Side-chain swaps in a minibinder against BioD

The target was the ATP-dependent dethiobiotin synthetase BioD of Wigglesworthia glossinidia brevipalpis.

Target sequence: MINRYFITGTDTNIGKTISVCALLQYLNKLGNKSVGCKLISSGCKKIKNKIFNEDVVNIMKYNNIKFKYKDINPFAFLEKTAPHIASKRKNIFINHILLSNKLNKFLNYDIDYLIIEGFGGWKVPINSNSMYSEWVSNEKLPIILVVGIKLGCINHALLTIESIKNSNAIILGWIANHLEKDLINKNDYFKYLKKVIKYPLIGKIPFIKNKKNFSNLHKYIFLKKVI

Starting binder sequence: GYDKEDLKVLDYLSDRYFDARLLIFFAKVVYEKTDNKPFTDEDMDEFFNDFGFPEEDRKVFLEFVRKNHPEIYDFPENR

Predicted complex (target, then binder):
């Protein structure tokens, strides 16, 4: 049986990818067979006439079971826009059935953990009629919420948690990701979040100025308290 | 893995371009997704430019690739 976790965030660009990389490194250090994926990506690069996403390549670096790029990132769009807009322009219809089909391919492999990076925040349209969040809820994927520590993060976190709970989705825990080196009152934001979020804190990632420090992130994860 | 001399090269490149280790891996992923076809000179130049890799260090990067991942790039001596 594969333990499957969905990584969502309080907003776009708040540290979902670094959190996935940290989780993979943590699970790998414990001797697990662990795979991260990002089913939908946008703002990709075209290289040798193929489409690649930097977040996806970062995740793949820390996968300890080899998969082809298209298995990790089946829906990749060049444009830095919402999935429902990008997919419409390419005449590619993304729906819950296709997402589940792509996810179910991993069931044929000897995997202990599957970490699924979300797209944007929690409430993201994938087509004219469907939300990504609805799919996550229907699949009963336990959620790890990434809270980017920044001005406004308390509001974003509380609204996101309320929306997840109203969808009857399962929150496993949360990760605090520090987005700014010199955020005024950052410790006060974190202390308040820790007080009001009634789910386990499973990670606390410091501000990391550049990407070279992505190789030692396991020490910022405390997932043992939950698994 | 890489031997001790290769790790020194990776450290040198990482001091000069903070994502050098990731960029080497990225090139491998691109190679594999493009049906194991080597980067042409044009492909490699565009790749370096797309990621802003320092021009003065590209030779060192390519020598690392020549030693450890020779299939990735269509090196001139193989033409």
């Amino acid at each position: 049986m594969i333990n499957r976790y969905f990584i969502t965030g309080t907003d776009t660009n708040i540290g979902k990818t670094i959190s996935v990389c940290a989780l993979l490194q943590y699970l790998n250090k414990l001797g697990n067979k662990s795979v991260g994926c990002k089913l939908i990506s946008s703002g990709c690069k075209k290289i040798k006439n193929k489409i690649f996403n930097e977040d996806v390549v970062n995740i793949m670096k820390y996968n300890n079971i080899k998969f082809k790029y298209k298995d990790i990132n089946p829906f990749a769009f060049l444009e830095k826009t919402a999935p429902h807009i990008a997919s419409k322009r390419k005449n590619i219809f993304i729906n819950h059935i296709l997402l589940s089909n792509k996810l179910n391919k991993f069931l044929n492999y000897d995997i202990d953990y599957l970490i699924i990076e979300g797209f944007g925040g929690w409430k993201v349209p994938i087509n004219s009629n469907s939300m990504y969040s609805e799919w996550v809820s229907n699949e009963k994927l336990p959620i790890i919420l990434v809270v980017g520590i920044k001005l406004g993060c308390i509001n974003h976190a509380l609204l996101t948690i309320e929306s997840i709970k109203n969808s009857n989705a399962i929150i496993l825990g949360w990760i605090a990701n520090h987005l700014e080196k010199d955020l005024i009152n950052k410790n006060d934001y974190f202390k308040y979040l820790k007080k009001v979020i009634k789910y386990p804190l499973i990670g606390k990632i410091p501000f990391i100025k550049n990407k070279k420090n992505f190789s030692n992130l396991h020490k910022y994860i405390f997932l043992k308290k939950v698994i | 893995g890489y031997d001790k001399e290769d790790l020194k090269v990776l450290d040198y490149l990482s001091d000069r371009y903070f994502d050098a280790r990731l960029l080497i891996f990225f090139a491998k992923v691109v190679y594999e997704k493009t049906d194991n076809k080597p980067f042409t000179d044009e492909d490699m130049d565009e790749f370096f430019n797309d990621f802003g890799f320092p021009e003065e260090d590209r030779k060192v990067f390519l020598e690392f690739v020549r030693k450890n991942h020779p299939e990735i790039y269509d090196f001139p001596e193989n033409r």

All structures and binding outcomes described here were predicted in silico, and none was measured.

The first step put glycine in place of the binder's Phe18 and gave a large predicted gain. This loop phenylalanine had only grazed target Lys212, and glycine merely brushed target Asn210, while binder Leu22 gained packing against target Val57. A smaller, more flexible residue may have let the adjoining second helix settle onto the target. The variant became the incumbent, the design on which further swaps were made.

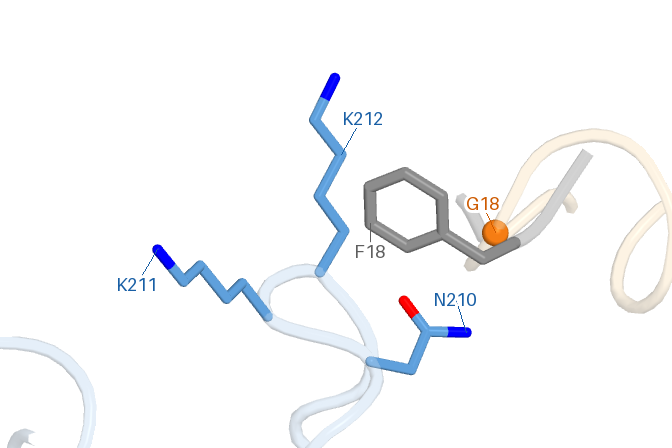
Glycine (orange) in place of binder Phe18 (gray), with target Asn210, Lys211 and Lys212 in blue. Throughout, dashed lines are the polar contacts of just the one model drawn; the discussion ignores those that don't recur across predictions.

Tryptophan in place of Arg21, tyrosine in place of Phe25, valine in place of Glu32 and lysine in place of Asp43 together greatly reduced predicted binding. No reliable bound arrangement emerged. In the incumbent, Arg21 had scarcely reached the target, but Phe25 had rested on target Val57, Met60 and Lys61, and the two acids had met target Lys66 and Lys48. Removing negative charge beside these lysines plausibly contributed, although the four effects could not be separated.

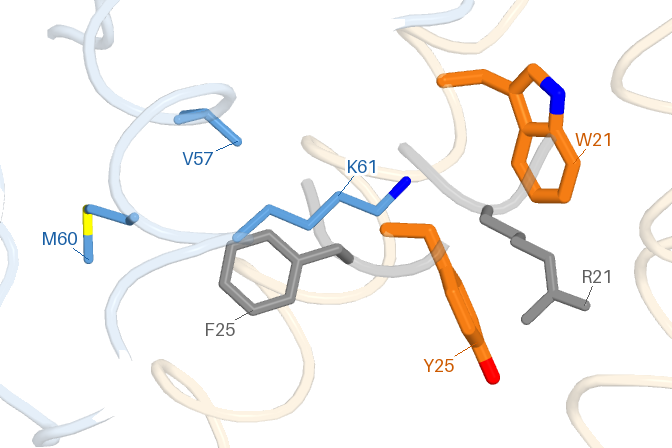
Tyrosine in place of Phe25 and tryptophan in place of Arg21, overlaid on the earlier pose beside target Val57, Met60 and Lys61.

With asparagine in place of Arg21, tyrosine in place of Phe25, glycine in place of Lys33 and alanine in place of Phe47, the binder underperformed badly in silico. Its position on the target became uncertain. Lys33 had lain against target Lys50, Phe52 and Tyr69, and Phe47, in the third helix, against target Ile47. Glycine and alanine were probably too small to cover those surfaces.

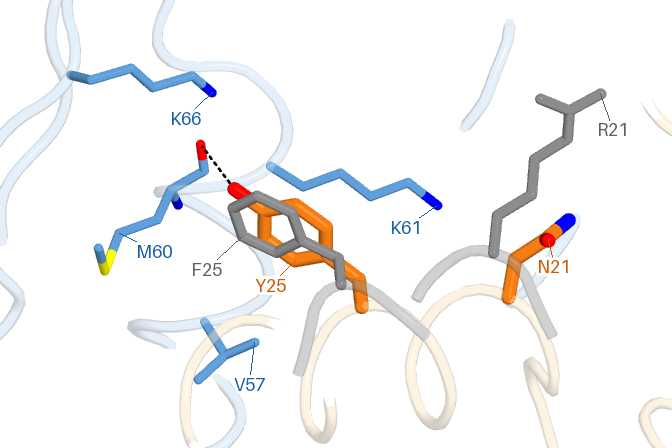
Tyrosine in place of Phe25 and asparagine in place of Arg21, with target Val57, Met60, Lys61 and Lys66.

A single swap, isoleucine in place of Val30, brought a large predicted loss. From the second helix, isoleucine touched target Ile47, Lys48 and Phe52 just as valine had. However, binder Phe26 lost target Ile47 and binder Leu22 lost target Val57, and new contacts from the third helix did not compensate. One extra carbon seemed enough to disturb a close fit.

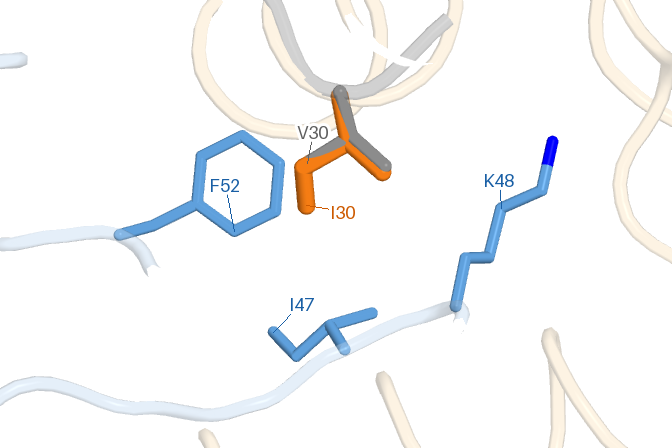
Isoleucine in place of Val30, with target Ile47, Lys48 and Phe52.

The next step combined asparagine in place of Ser14, aspartate in place of Pro38 and tryptophan in place of Phe39, and the variant was predicted to bind far more weakly. It could not be placed reliably. Ser14 had made no lasting contact, whereas Pro38 and Phe39 belonged to a loop beside target Lys48. Losing proline's rigidity or enlarging the neighbouring ring may have distorted that loop.

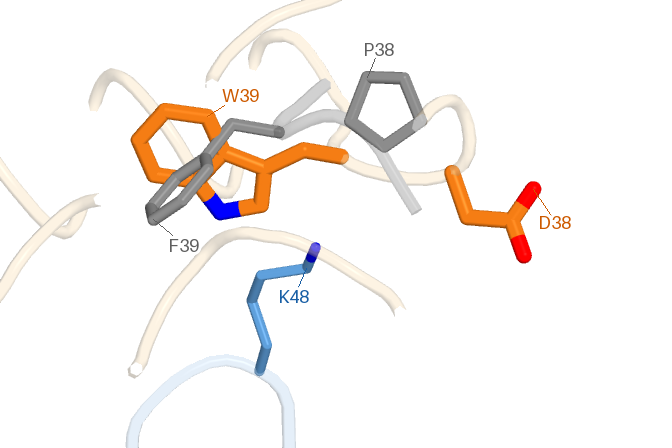
Tryptophan in place of Phe39 and aspartate in place of Pro38, overlaid on the earlier pose near target Lys48.

Tyrosine in place of Phe25, leucine in place of Asp43 and tyrosine in place of Phe51 sharply reduced predicted binding. The modelled complex was too uncertain to yield contacts. Phe25 had covered target Val57 and Met60, and Phe51 had touched target Lys45, Ile47 and Glu54. Either new hydroxyl could have been costly if buried without a hydrogen-bond partner.

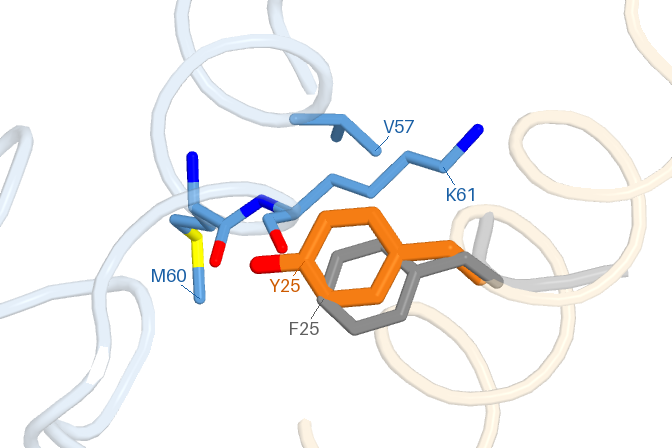
Tyrosine in place of Phe25, superposed on the earlier pose with target Val57, Met60 and Lys61.

Tyrosine in place of Pro38, tried alone, produced a large predicted loss and left no dependable binding geometry. Because the proline had only skimmed target Lys48, direct contact did not explain the result. More likely its constrained backbone shaped the loop from which binder Thr34, Lys37 and Phe39 engaged that lysine.

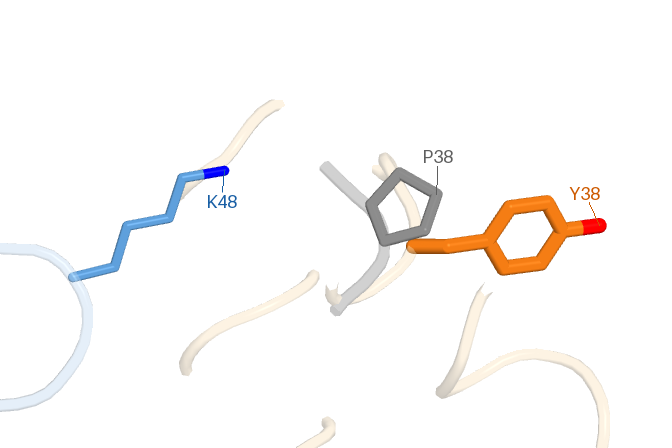
Tyrosine in place of Pro38, beside target Lys48.

A variant with glutamate in place of both Asp15 and Asp43, phenylalanine in place of Leu22 and alanine in place of Asp50 outperformed the incumbent in silico. Phe22 reached target Glu54 as well as Val57 and Asn58. The backbone of Ala50 formed a hydrogen bond to target Lys45, and binder Glu46 gained one to the backbone of target Lys48. Glu43 kept the old packing on that lysine, while Glu15 made no steady contact. No single swap could be credited, and all four were carried forward.

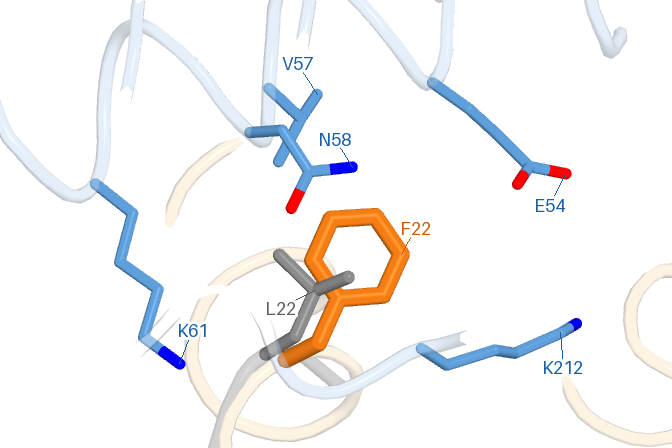
Phenylalanine in place of Leu22, with target Glu54, Val57, Asn58, Lys61 and Lys212.

Along the second helix, tyrosine in place of Phe26, methionine in place of Val29, aspartate in place of Glu32 and leucine in place of Lys33 gave a design expected to be a much weaker binder. Tyr26 lost target Glu54, Met29 lost target Phe52, Asp32 fell short of target Lys66, and Leu33 lacked lysine's hydrogen bond to the backbone of target Ile51. Binder Val30 and Phe47 also came away from target Ile47, suggesting a broadly disturbed fit.

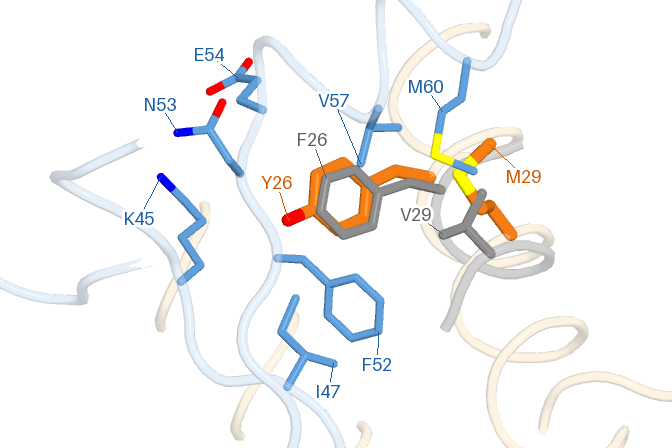
Tyrosine in place of Phe26 and methionine in place of Val29, with target residues including Ile47, Phe52, Glu54, Val57 and Met60.

Arginine in place of Glu32 was enough by itself to reduce predicted binding severely. The glutamate had formed a salt bridge with target Lys66, and the variant found no convincing placement. Repulsion between arginine and this lysine-rich surface was a likely cause.

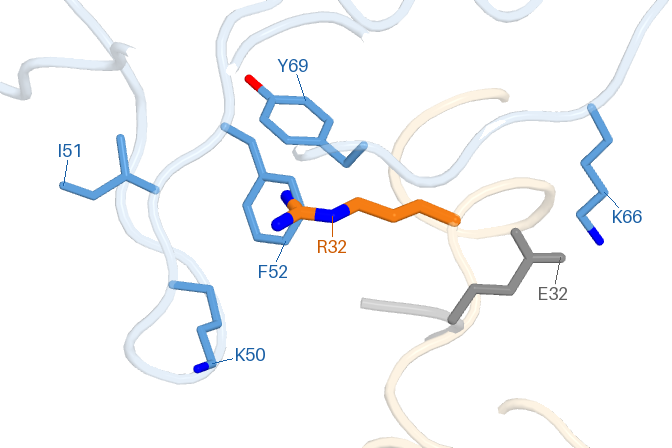
Arginine in place of Glu32, overlaid on the earlier pose with target Lys50, Ile51, Phe52, Lys66 and Tyr69.

Methionine in place of Val30 underperformed by a wide margin in silico. It retained target Ile47 and Phe52 but lost target Lys48. Nearby, binder Phe26 and Phe51 lost target Ile47, and binder Val29 lost target Phe52. As with isoleucine, a larger side chain appeared to keep its own footing at its neighbours' expense.

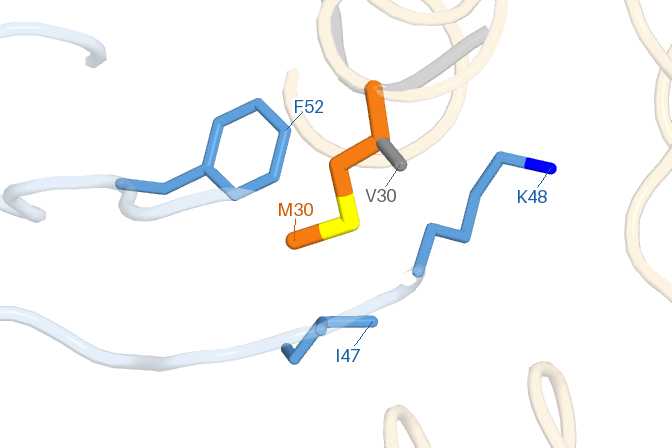
Methionine in place of Val30, with target Ile47, Lys48 and Phe52.

Tyrosine in place of Phe25, lysine in place of Phe39 and isoleucine in place of Phe47 came next, with a large predicted loss. No trustworthy complex resulted. The swaps altered rings that had rested on target Met60, Lys48 and Ile47, respectively. Every variant containing Tyr25 had fared this way, which cast suspicion on the hydroxyl, but that swap was never tested alone.

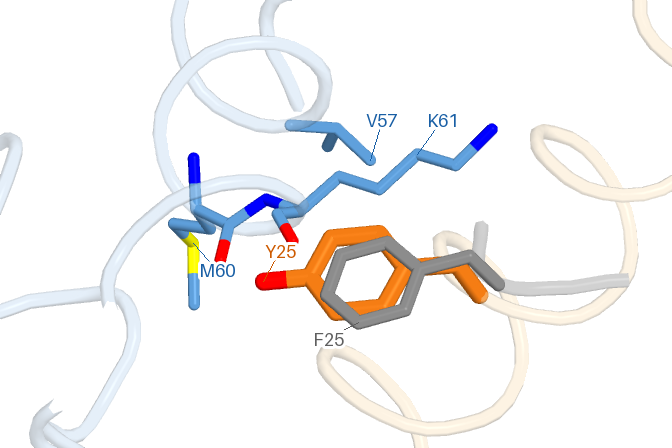
Tyrosine in place of Phe25, set onto the earlier pose next to target Val57, Met60 and Lys61.

With leucine in place of Phe22, glutamate in place of Lys33 and lysine in place of Phe39, the binder was predicted to bind more weakly. Leu22 gave up target Glu54, and Glu33 hydrogen-bonded to the target backbone at Tyr69 instead of Ile51. Lys39 lost the ring's packing against target Lys48, which binder Val30 also ceased to touch. Setting one positive charge beside another may have loosened this region.

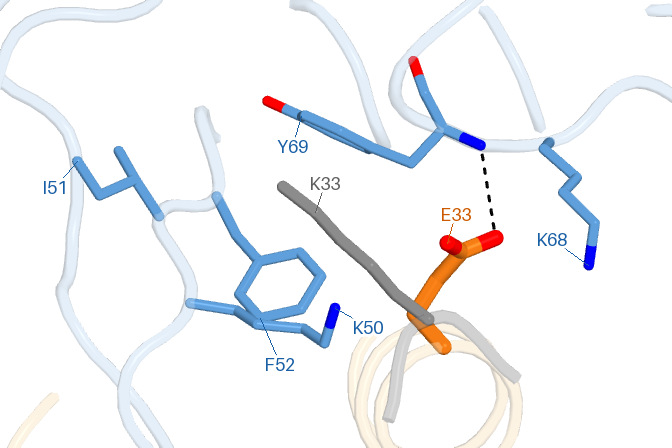
Glutamate in place of Lys33, with target Lys50, Ile51, Phe52, Lys68 and Tyr69.

Lysine in place of Leu7, glutamate in place of Lys33 and tyrosine in place of both Phe26 and Phe39 left predicted binding essentially unchanged. Position 7 stayed out of contact, and Tyr39 preserved the packing on target Lys48. Tyr26 and Glu33 hydrogen-bonded to the target backbone at Phe52 and Tyr69, respectively, but binder Phe51 lost target Ile47 and Glu54. Gains and losses may have cancelled, and the incumbent was retained.

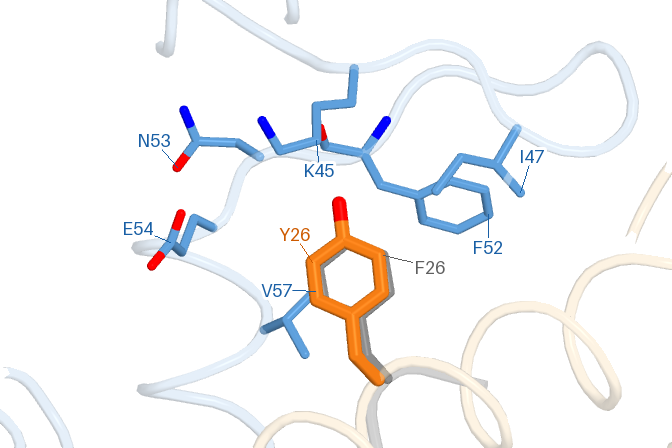
Tyrosine in place of Phe26, with target Lys45, Ile47, Phe52, Asn53, Glu54 and Val57.

Aspartate in place of Glu32, now on its own, performed about as well as the incumbent in silico and was not adopted. The shorter acid lost the salt bridge to target Lys66, while binder Tyr17 picked up target Lys212. The bridge thus seemed dispensable, implying that arginine's earlier penalty came from its charge or bulk.

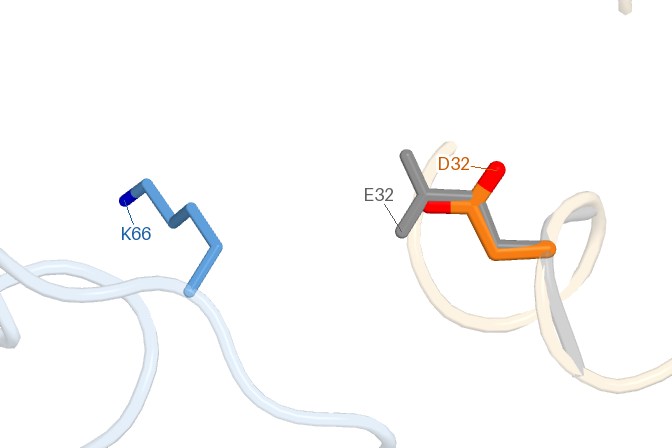
Aspartate in place of Glu32, with target Lys66.

Leucine in place of Phe22, glutamate in place of Lys33 and serine in place of Ala50 improved predicted binding, and this variant became the incumbent. Leu22 this time kept target Glu54, Val57 and Asn58, and Ser50 kept the backbone hydrogen bond to target Lys45. Glu33 lay against target Phe52 and Tyr69, bonded to the backbone of the latter, and used its own backbone to bond to target Lys50. The first two swaps had underperformed alongside Lys39, so the difference lay in keeping Phe39, adding Ser50, or both.

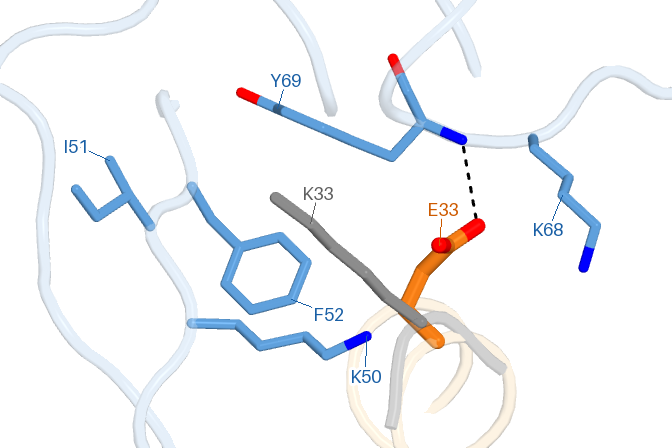
Glutamate in place of Lys33, among target Lys50, Ile51, Phe52, Lys68 and Tyr69.

Aspartate in place of Glu32, arginine in place of Phe47 and tyrosine in place of Phe51 led to a predicted loss. The binder shifted on the target, and here Asp32 did reach target Lys66. Arg47 formed a salt bridge with target Glu54 but sat near the like charge of target Lys45, while Tyr51 moved to target Lys212. Both phenylalanines had covered target Ile47, and the new contacts apparently did not replace that packing.

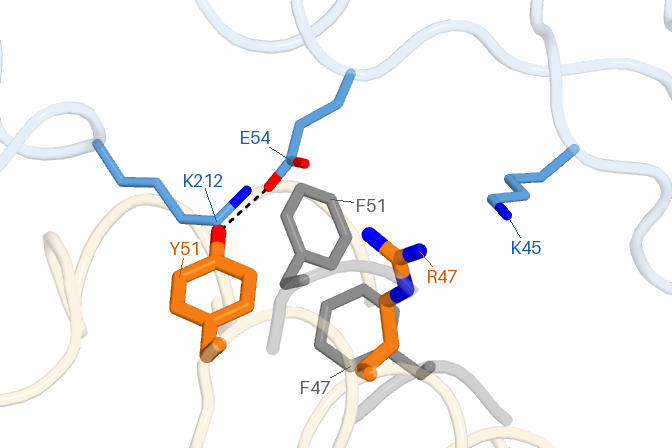
Tyrosine in place of Phe51 and arginine in place of Phe47, with the old binder overlaid on the new pose near target Lys45, Glu54 and Lys212.

Methionine in place of Glu33 was expected to make a weaker binder. It touched target Phe52, Tyr69 and Lys70, and binder Val29 gained packing, but the hydrogen bonds to target Lys50 and Tyr69 disappeared. Polar anchoring seemed to matter more here than added hydrophobic contact.

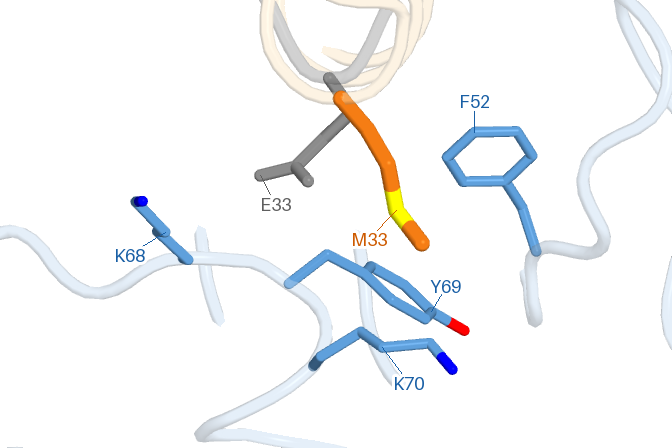
Methionine in place of Glu33, with target Phe52, Lys68, Tyr69 and Lys70.

The best design overall was the incumbent from the sixteenth step, which was predicted to bind far more tightly than the start. It differed from the start by Glu15, Gly18, Glu33, Glu43 and Ser50, position 22 having returned to leucine.

Final binder sequence: GYDKEDLKVLDYLSERYGDARLLIFFAKVVYEETDNKPFTDEEMDEFFNSFGFPEEDRKVFLEFVRKNHPEIYDFPENR

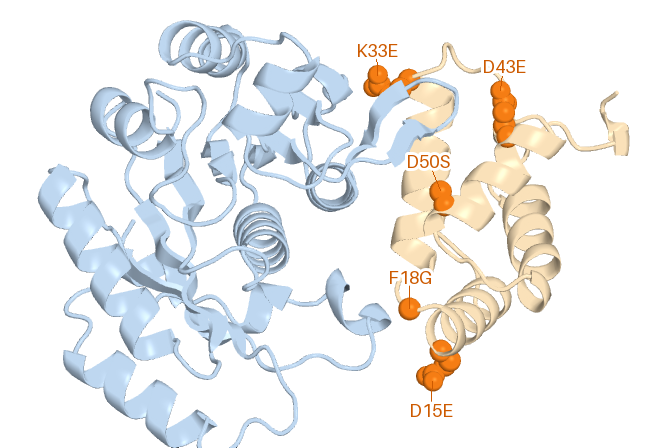
The final complex, with the target pale blue, the binder pale orange and side chains that differ from the start as orange spheres.

The predictions favored a binder helix presenting Leu22, Phe25, Phe26, Val29 and Val30 to the hydrophobic patch of target Ile47, Phe52, Val57 and Met60, with binder Phe47 and Phe51 also covering target Ile47. Binder position 22 accepted leucine or phenylalanine, whereas position 30 preferred valine to either larger residue tried. The loops did best with glycine at 18, proline at 38 and a phenylalanine or possibly tyrosine at 39 against target Lys48. At the lysine-rich rim, the predictions favored acids at binder positions 32 and 43 and a hydrogen-bonding side chain such as glutamate at 33. They argued directly against enlarging Val30, putting arginine at 32 or tyrosine at 38, and, on the weaker evidence of combined swaps, against tyrosine at 25, lysine at 39 and replacing the phenylalanines of the third helix.